# Tuning an antibody Fv against a DUF982 protein

The target is a DUF982 domain-containing protein from Phyllobacteriaceae, possibly a single domain of it.

Target sequence: MTATNVQFPEPVVLRTGDRVLEIRDAMQAAQTLAEAWPATRGKWYHAANRACRSAVRGETSPQLARNMFVQAVDESRLGA

Starting Fv, numbered sequentially along each chain: VH: EVQLVESGGGLVQPGGSLRLSCAASGFTLSRYDIHWVRQAPGKGLEWVGWILLIMGDTDYADSVKGRFTISADTSKNTAYLQMNSLRAEDTAVYYCARQGFGLPYWGQGTLVTVSS VL: DIQMTQSPSSLSASVGDRVTITCRASQDIDDYLAWYQQKPGKAPKLLIYSADTLQSGVPSRFSGSGSGTDFTLTISSLQPEDFATYYCQQDYTIRLTFGQGTKVEIK

Folding the sequences together gives this model.
């Protein structure tokens, strides 16, 4: 199974503890949501998961995926 | 290569305490969701708790809340499960697992037996 | 917490049989459903994640389907190494929950 590496138009910057991470594509975003996300996982967390996974499959645009991911970042207060 | 190794299991009396370790290699433990999952002999899998150390977040199953504490030591790349006020129903093999999509990485497990 | 109910609890099958195991969630969990295989004395092994996506290295005779509350694991042609216990698990919430398991035994 081949994942499509769908680049975001601009990176999304996260602050995790004392580190800053740049999330540059929908696959990286989907992996971050799955592997390491704070306790606050509401509607935007789930919307971002769906959008990023769909973008990886080529079913939606990377811009839409980025917009949903930014909402999840805001919901969980991970913005830099 | 991602590896997790549990240790510290053994025989303990009811009301006793025990600390389990989950030593990680091939990744920085503090940056990933780490779960503890247990399995009583002949029974199914039961989630125990979770830590994301870089965020300082934990959560626990109701059956262990108040008795078990999950922590981690970044310098040793190791997570811990502190088990207090142990009961016979806590007898199980205890696994640590790193989350991905699902739980793709598990340790081999360590047996805890709580018996008079 | 989200309860996961597997059916059946056990089944007997012959090599070459098609095996179907079902899992029901007590609420909508989208596609946040994983399937595991476990053999005695071993840790669980991830087979399927996101309801229908095959984990790397898992044979293609394993497949998953479903979304929402009803999910299915299918083994298209059972092999001798597939006699094991299978668990479903939701990761919709942090508080992960597992089905009670389905033991697949040789007939």
């Amino acid at each position: 199974m081949t994942a499509t590496n769908v680049q975001f138009p601009e990176p999304v910057v996260l602050r995790t503890g004392d580190r800053v991470l740049e999330i540059r594509d929908a696959m990286q975003a989907a992996q971050t949501l799955a592997e390491a996300w704070p306790a606050t996982r509401g509607k935007w967390y789930h919307a971002a998961n769906r959008a990023c996974r769909s973008a990886v499959r080529g079913e939606t645009s990377p811009q839409l995926a980025r917009n949903m991911f930014v909402q999840a970042v805001d919901e969980s207060r991970l913005g830099a | 290569e991602v590896q997790l190794v549990e240790s510290g299991g053994g025989l303990v009396q009811p009301g006793g305490s025990l600390r389990l370790s989950c030593a990680a290699s091939g990744f920085t433990l503090s940056r990933y969701d780490i779960h503890w999952v247990r399995q009583a002999p002949g029974k199914g899998l039961e989630w125990v708790g979770w830590i994301l150390l870089i965020m300082g977040d934990t959560d626990y199953a109701d059956s262990v809340k108040g008795r078990f504490t999950i922590s981690a030591d970044t310098s040793k790349n190791t997570a811990y499960l502190q088990m207090n006020s142990l009961r016979a129903e806590d007898t199980a093999v205890y696994y640590c697992a790193r989350q991905g999509f699902g739980l793709p990485y598990w340790g081999q497990g360590t047996l805890v037996t709580v018996s008079s | 917490d989200i309860q996961m109910t597997q059916s059946p609890s056990s089944l007997s099958a012959s090599v070459g049989d098609r095996v179907t195991i079902t899992c029901r969630a007590s609420q909508d969990i989208d596609d946040y459903l994983a399937w595991y295989q476990q053999k005695p004395g071993k840790a669980p092994k991830l087979l399927i994640y996101s309801a229908d996506t095959l984990q790397s290295g898992v044979p293609s005779r394993f497949s998953g389907s479903g979304s929402g509350t009803d999910f299915t694991l299918t083994i298209s042609s059972l092999q001798p190494e597939d006699f094991a216990t299978y668990y479903c698990q939701q990761d919709y919430t942090i508080r992960l929950t597992f089905g009670q398991g389905t033991k697949v035994e040789i007939k």

All structures and changes in binding described here are computational predictions, not experimental observations.

## Heavy-chain R31→P

Swapping heavy-chain R31→P in CDR-H1 reduces predicted binding. The arginine lies against target R19, an awkward pairing of positive charges that might seem worth removing. With proline, however, the model cannot place the antibody reliably. Proline restricts the backbone and lacks an amide hydrogen, so it may disturb the loop. R31 stays.

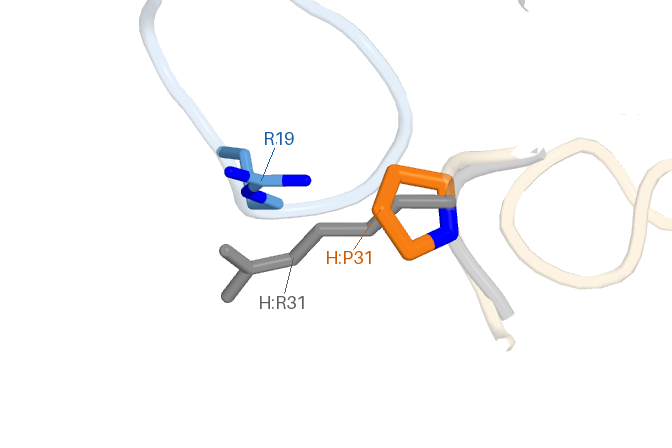
Heavy-chain R31→P beside target R19, with the old side chain gray, the new one orange and target residues blue. Each close-up shows one of several predicted models, with close polar atoms joined by dashes; the discussion ignores those that don't recur across predictions.

## Heavy-chain L52→M, I54→H and Q99→W

This mutant combines heavy-chain L52→M, I54→H and Q99→W and is predicted to bind far worse. In the starting design, CDR-H2 sets L52 against target A36 and W37 and I54 against target T16, while Q99 of CDR-H3 grazes target A34 and E35. The mutant has no dependable binding mode. Crowding by the new side chains is plausible, but no single swap can be blamed, and none is kept.

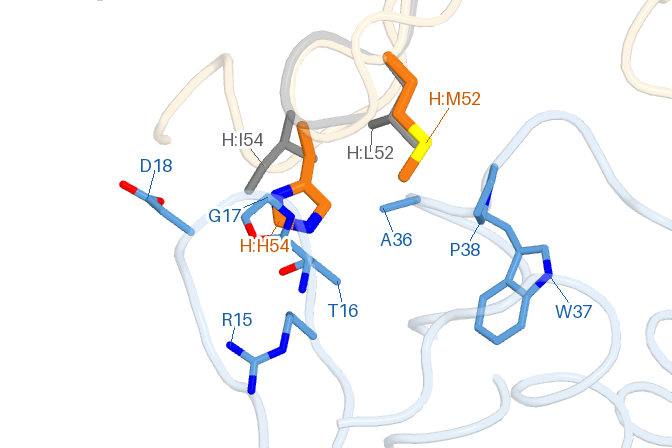
Heavy-chain L52→M and I54→H, laid onto the earlier design's pose, near target T16, A36, W37 and P38.

## Heavy-chain M55→D and light-chain I94→A

Heavy-chain M55→D with light-chain I94→A gives a poorer predicted binder. The methionine covers target T16, P38 and L78, whereas aspartate only brushes P38. In CDR-L3, isoleucine rests on target A39 and R41, and alanine hardly reaches R41. Heavy-chain D57 also loses its hydrogen bond to the backbone of target A39. Some packing appears elsewhere, but probably too little to replace the lost nonpolar surface. Both swaps are dropped.

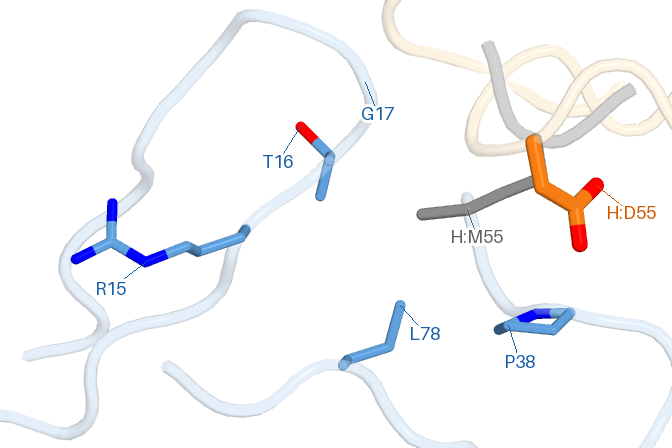
Heavy-chain M55→D with target T16, P38 and L78.

## Heavy-chain R31→T

With heavy-chain R31→T, predicted binding is essentially unchanged. Threonine still leans on target R19 and removes the clash of charges, so that repulsion seems to cost little. This also suggests that the earlier trouble came from proline itself, not from losing arginine. The starting design remains the best so far.

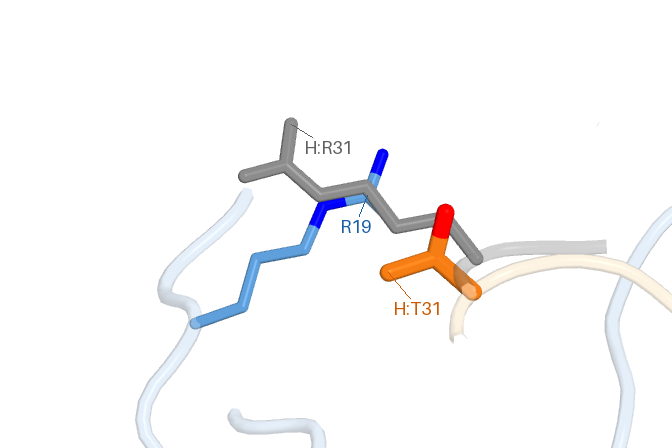
Heavy-chain R31→T next to target R19.

## Heavy-chain L52→V

Heavy-chain L52→V makes predicted affinity much lower, and the model no longer settles on a pose. Valine is hydrophobic too, but it is shorter and branches next to the backbone, so it may be unable to fill leucine's place against target A36 and W37. Shape appears to matter here, and L52 is retained.

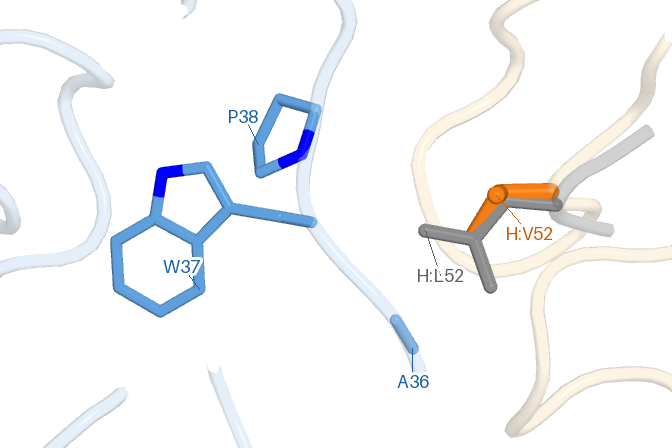
Heavy-chain L52→V with target A36, W37 and P38.

## Heavy-chain D57→E and light-chain Y32→E

Pairing heavy-chain D57→E with light-chain Y32→E improves predicted binding. The longer acid in CDR-H2 keeps the hydrogen bond to the backbone of target A39 and adds packing on target P38. In CDR-L1, glutamate preserves tyrosine's hydrogen bond to target H46 but gives up its hold on target N49.

Heavy-chain F101 loses contact with target R53, and light-chain I94 with target A39, so the contacts alone do not explain the gain. An extra acid may suit a target helix carrying R50 and R53. Both swaps enter the best design so far, their separate contributions unknown.

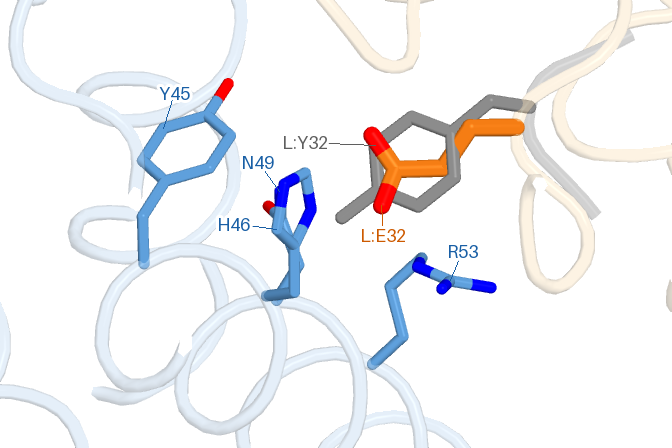
Light-chain Y32→E with target Y45, H46, N49 and R53.

## Heavy-chain R31→V and D33→F, light-chain S50→W

The mutant carrying heavy-chain R31→V and D33→F with light-chain S50→W is about level by the score. Valine maintains the contact with target R19. Phenylalanine keeps the main-chain hydrogen bond to target E35 and spreads onto A36 and W37, but forfeits aspartate's salt bridge to target R41. In CDR-L2, where serine only skims target R53, tryptophan covers target A30, R53 and V56 and makes a backbone hydrogen bond with R57.

Meanwhile, heavy-chain L52, M55 and E57 each shed some packing. Gains and losses may cancel, and the swaps are not adopted.

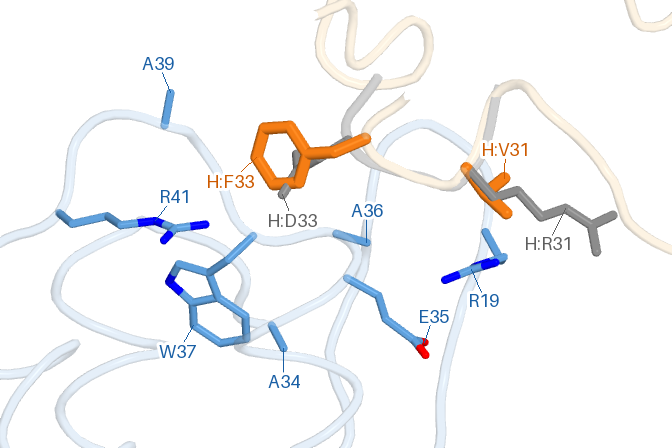
Heavy-chain D33→F and R31→V with target R19, E35, A36, W37 and R41.

## Heavy-chain Y32→H and D33→W, light-chain S50→W

Heavy-chain Y32→H and D33→W, together with light-chain S50→W, are predicted to bind worse. Histidine sits on target E35 as tyrosine does, and the light-chain tryptophan repeats its contacts from the previous mutant. Heavy-chain W33 stretches along target E35 to A39 and hydrogen-bonds to the W37 backbone.

The salt bridge to target R41 is missing again, though, and heavy-chain L52, I54 and M55 lose contact with target W37, R19 and T16, respectively. The large ring may displace its neighbours more than it helps. Nothing is carried forward.

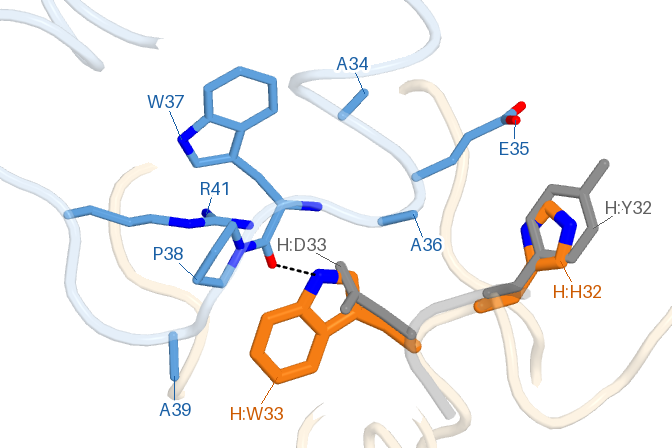
Heavy-chain D33→W and Y32→H along target A34 to A39 and R41.

## Light-chain D91→K

Predicted affinity is higher with light-chain D91→K. The aspartate in CDR-L3 has no lasting contact with the target, and lysine only just reaches target A34, but heavy-chain Q99 now hydrogen-bonds to the A34 backbone. The benefit may therefore be indirect. Target A34 lies at the end of a helix, where exposed carbonyls tend to favor a nearby positive charge over a negative one. K91 joins the best design so far.

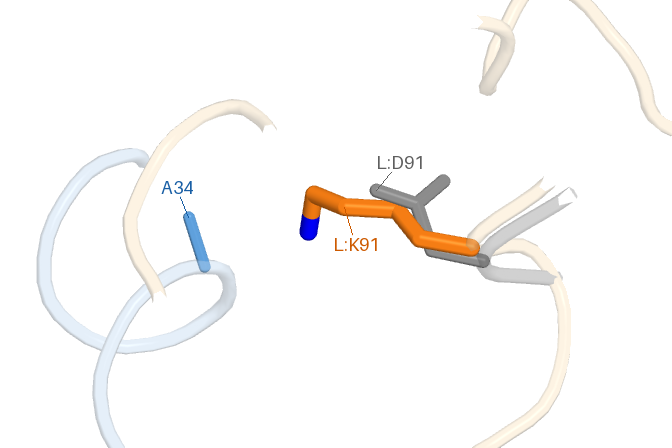
Light-chain D91→K near target A34.

## Heavy-chain Y32→W and D33→H, light-chain E32→Q

Combining heavy-chain Y32→W and D33→H with light-chain E32→Q is inferior by the score. Tryptophan takes over the packing on target E35, and glutamine, like the glutamate it replaces, now makes only glancing contact with target N49. Histidine reaches target A36 and the W37 backbone but offers no salt bridge to R41, and CDR-H2 loses packing on target R19, W37 and L78. Removing acids opposite a basic surface could contribute. The swaps are discarded.

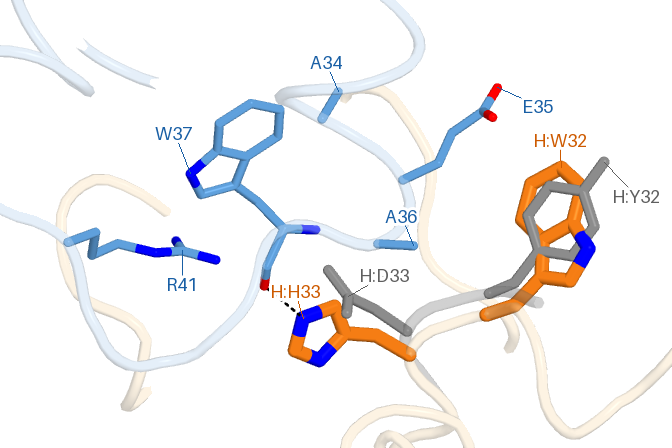
Heavy-chain D33→H and Y32→W with target E35, A36, W37 and R41.

## Heavy-chain F101→L

Heavy-chain F101→L is a much poorer predicted binder. The CDR-H3 phenylalanine lies across target A30, Q31 and A34, on a helix face whose small alanines leave room for a flat ring. Leucine holds only A34, and the salt bridge from light-chain D52 to target R57 also disappears. The ring probably anchors this part of the interface, so F101 stays.

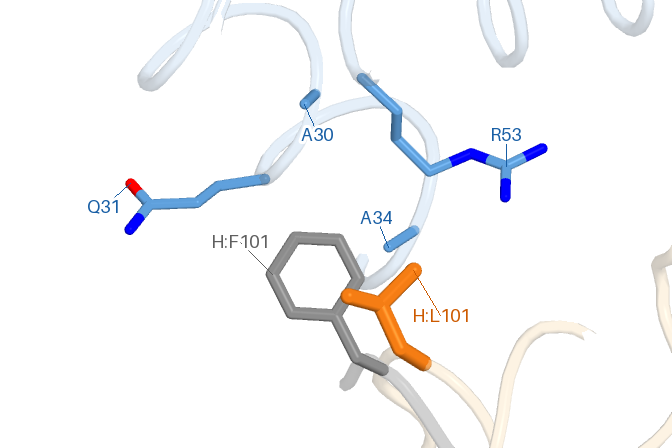
Heavy-chain F101→L with target A30, Q31, A34 and R53.

## Heavy-chain D33→E, E57→D and Q99→K

The mutant with heavy-chain D33→E, E57→D and Q99→K is predicted to bind better. Glutamate keeps the main-chain hydrogen bond to target E35 and the salt bridge to R41, while its extra methylene lets it pack on A36 and hydrogen-bond to the W37 backbone. It thus gains some of the reach of the aromatic replacements without giving up the charge.

Heavy-chain position 57 returns to aspartate, still bonded to the target A39 backbone and now packing on A39 instead of P38. Lysine retains glutamine's hydrogen bond to the target A34 backbone, despite sitting close to the positive target R41. Together, these swaps become the best design so far.

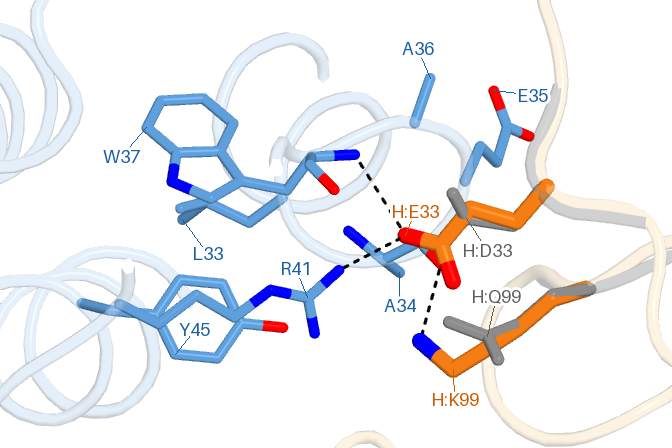
Heavy-chain D33→E and Q99→K with target A34, E35, A36, W37 and R41.

## Heavy-chain K99→E and light-chain D30→F

Predicted binding is sharply reduced by heavy-chain K99→E with light-chain D30→F, and the resulting pose is too uncertain to interpret. Glutamate might be expected to suit target R41, but it cannot donate lysine's hydrogen bond to the target A34 backbone and would sit near target E35. Phenylalanine removes the CDR-L1 salt bridge to target R50. Either could be responsible, and neither is kept.

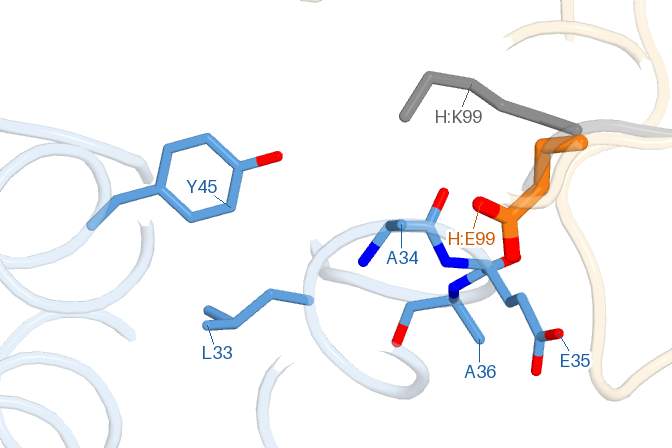
Heavy-chain K99→E, laid onto the earlier design's pose, near target A34, E35 and Y45.

## Heavy-chain E33→D

Reverting heavy-chain E33→D on its own gives a far lower predicted affinity. Aspartate still engages target E35 and R41, but falls short of A36 and the W37 backbone. Since the charge is the same, this isolates the value of glutamate's length, at least with heavy-chain K99 and light-chain K91 present. E33 is retained.

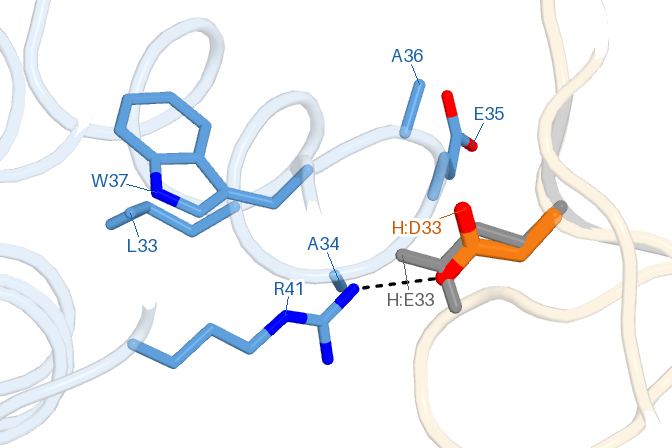
Heavy-chain E33→D with target E35, A36, W37 and R41.

## Heavy-chain E33→Y and K99→L, light-chain I94→M

Heavy-chain E33→Y and K99→L with light-chain I94→M are greatly inferior by the score. Tyrosine packs on target A36, W37 and A39 and bonds to the loop's backbone, but loses both the main-chain bond to E35 and the salt bridge to R41. Leucine cannot hydrogen-bond to target A34 through its side chain, and heavy-chain L52 comes away from target A36 and W37. Methionine reproduces isoleucine's contacts with target A39 and R41, so the heavy-chain swaps are the likelier cause. All are set aside.

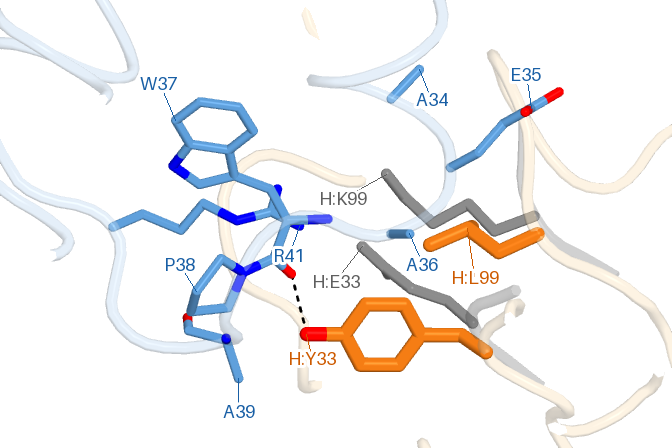
Heavy-chain E33→Y and K99→L along target A34 to A39 and R41.

## Heavy-chain W50→K and light-chain Y92→N

With heavy-chain W50→K and light-chain Y92→N, the antibody is predicted to bind much worse. Tryptophan rests on target A39, whereas lysine finds no stable partner, and asparagine keeps little of tyrosine's contact with target H46. Heavy-chain E33 also loses its packing on target E35 and A36 and its bond to the W37 backbone. The tryptophan may help position that glutamate, although the paired swaps leave this unproven. Both aromatics stay.

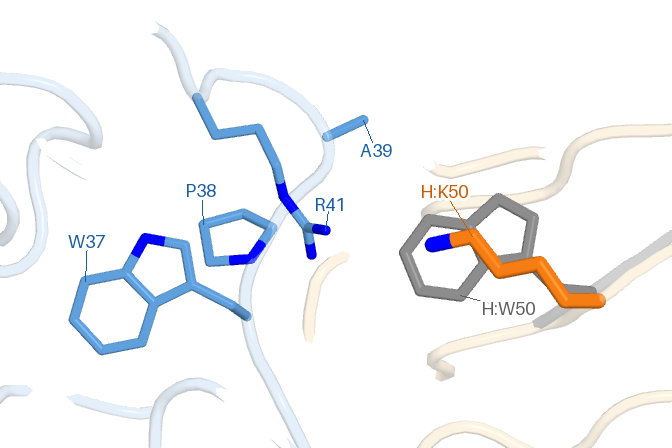
Heavy-chain W50→K with target W37, P38, A39 and R41.

## Heavy-chain Y32→M and I54→R

Heavy-chain Y32→M with I54→R leaves predicted affinity about where it was. Methionine touches target E35 and A36 only lightly, compared with tyrosine's packing on E35. Arginine keeps the contact with target T16 and extends to R19, at the price of bringing like charges together. These positions appear to allow some variation, but the best design so far is not replaced.

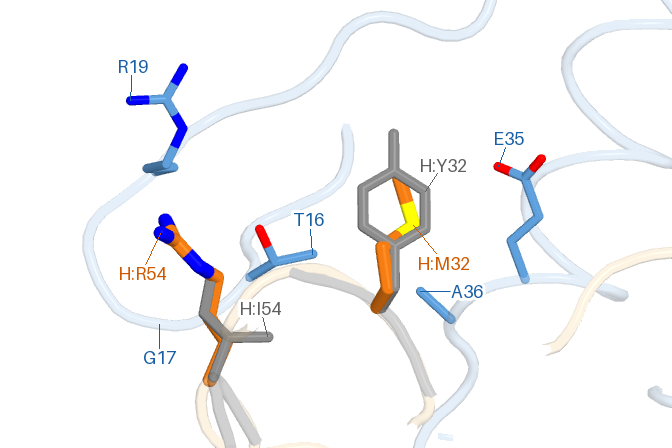
Heavy-chain I54→R and Y32→M with target T16, R19, E35 and A36.

## Light-chain S50→L

Light-chain S50→L makes no clear difference to predicted binding. In the best design so far, serine both packs on and hydrogen-bonds to target R53. Leucine keeps only the packing, and heavy-chain R98 loses its salt bridge to target E35. Nonpolar contact along the arginine's stem may compensate. S50 is retained.

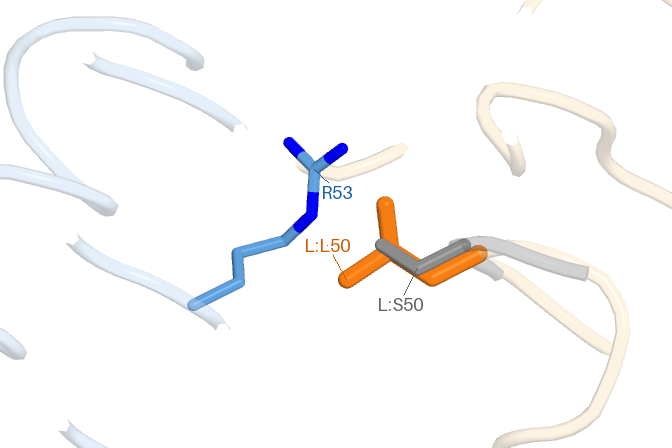
Light-chain S50→L beside target R53.

## The final design and what the target favors

The best design overall emerges from the heavy-chain D33→E, E57→D and Q99→K mutant. Relative to the start, it carries heavy-chain D33→E and Q99→K and light-chain Y32→E and D91→K. It is predicted to bind far better, and its interface is modelled with confidence.

Final sequence: VH: EVQLVESGGGLVQPGGSLRLSCAASGFTLSRYEIHWVRQAPGKGLEWVGWILLIMGDTDYADSVKGRFTISADTSKNTAYLQMNSLRAEDTAVYYCARKGFGLPYWGQGTLVTVSS VL: DIQMTQSPSSLSASVGDRVTITCRASQDIDDELAWYQQKPGKAPKLLIYSADTLQSGVPSRFSGSGSGTDFTLTISSLQPEDFATYYCQQKYTIRLTFGQGTKVEIK

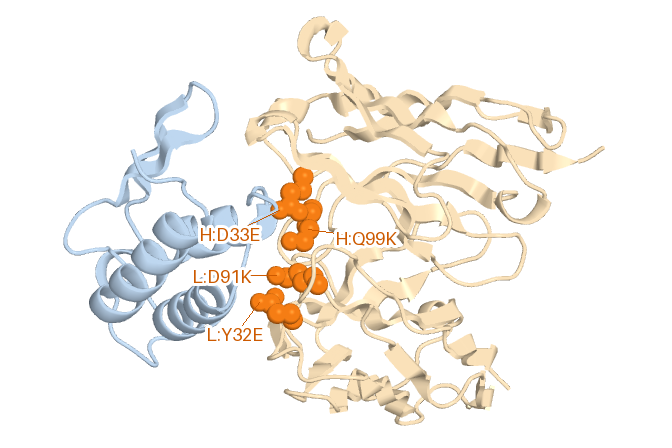
The final complex, with the target pale blue, the binder pale orange and side chains that differ from the start as orange spheres.

The predictions favor a binder that grips the target from A34 to R41, largely through its backbone. Heavy-chain position 33 does best as glutamate, which reaches the target W37 backbone while pairing with R41. Heavy-chain position 99 appears to suit a hydrogen-bond donor for target A34, and light-chain position 91 prefers lysine to aspartate.

Around this center, the predictions favor closely fitted nonpolar side chains. Heavy-chain F101 on the target's A30 to A34 helix face and heavy-chain L52 on target A36 and W37 have the clearest support. Heavy-chain W50 and M55 and light-chain Y92 and I94 look worth keeping, though they were changed only in combinations. Light-chain acids D30, D31 and D52 complement target R50 and R53.

Heavy-chain positions 31 and 54 and light-chain position 50 seem more forgiving. The predictions argue against proline at heavy-chain 31 and against shrinking heavy-chain E33, L52 or F101. They also give no reason to trade the acid at heavy-chain 33 for a ring, since none of those mutants improves predicted binding despite the added packing.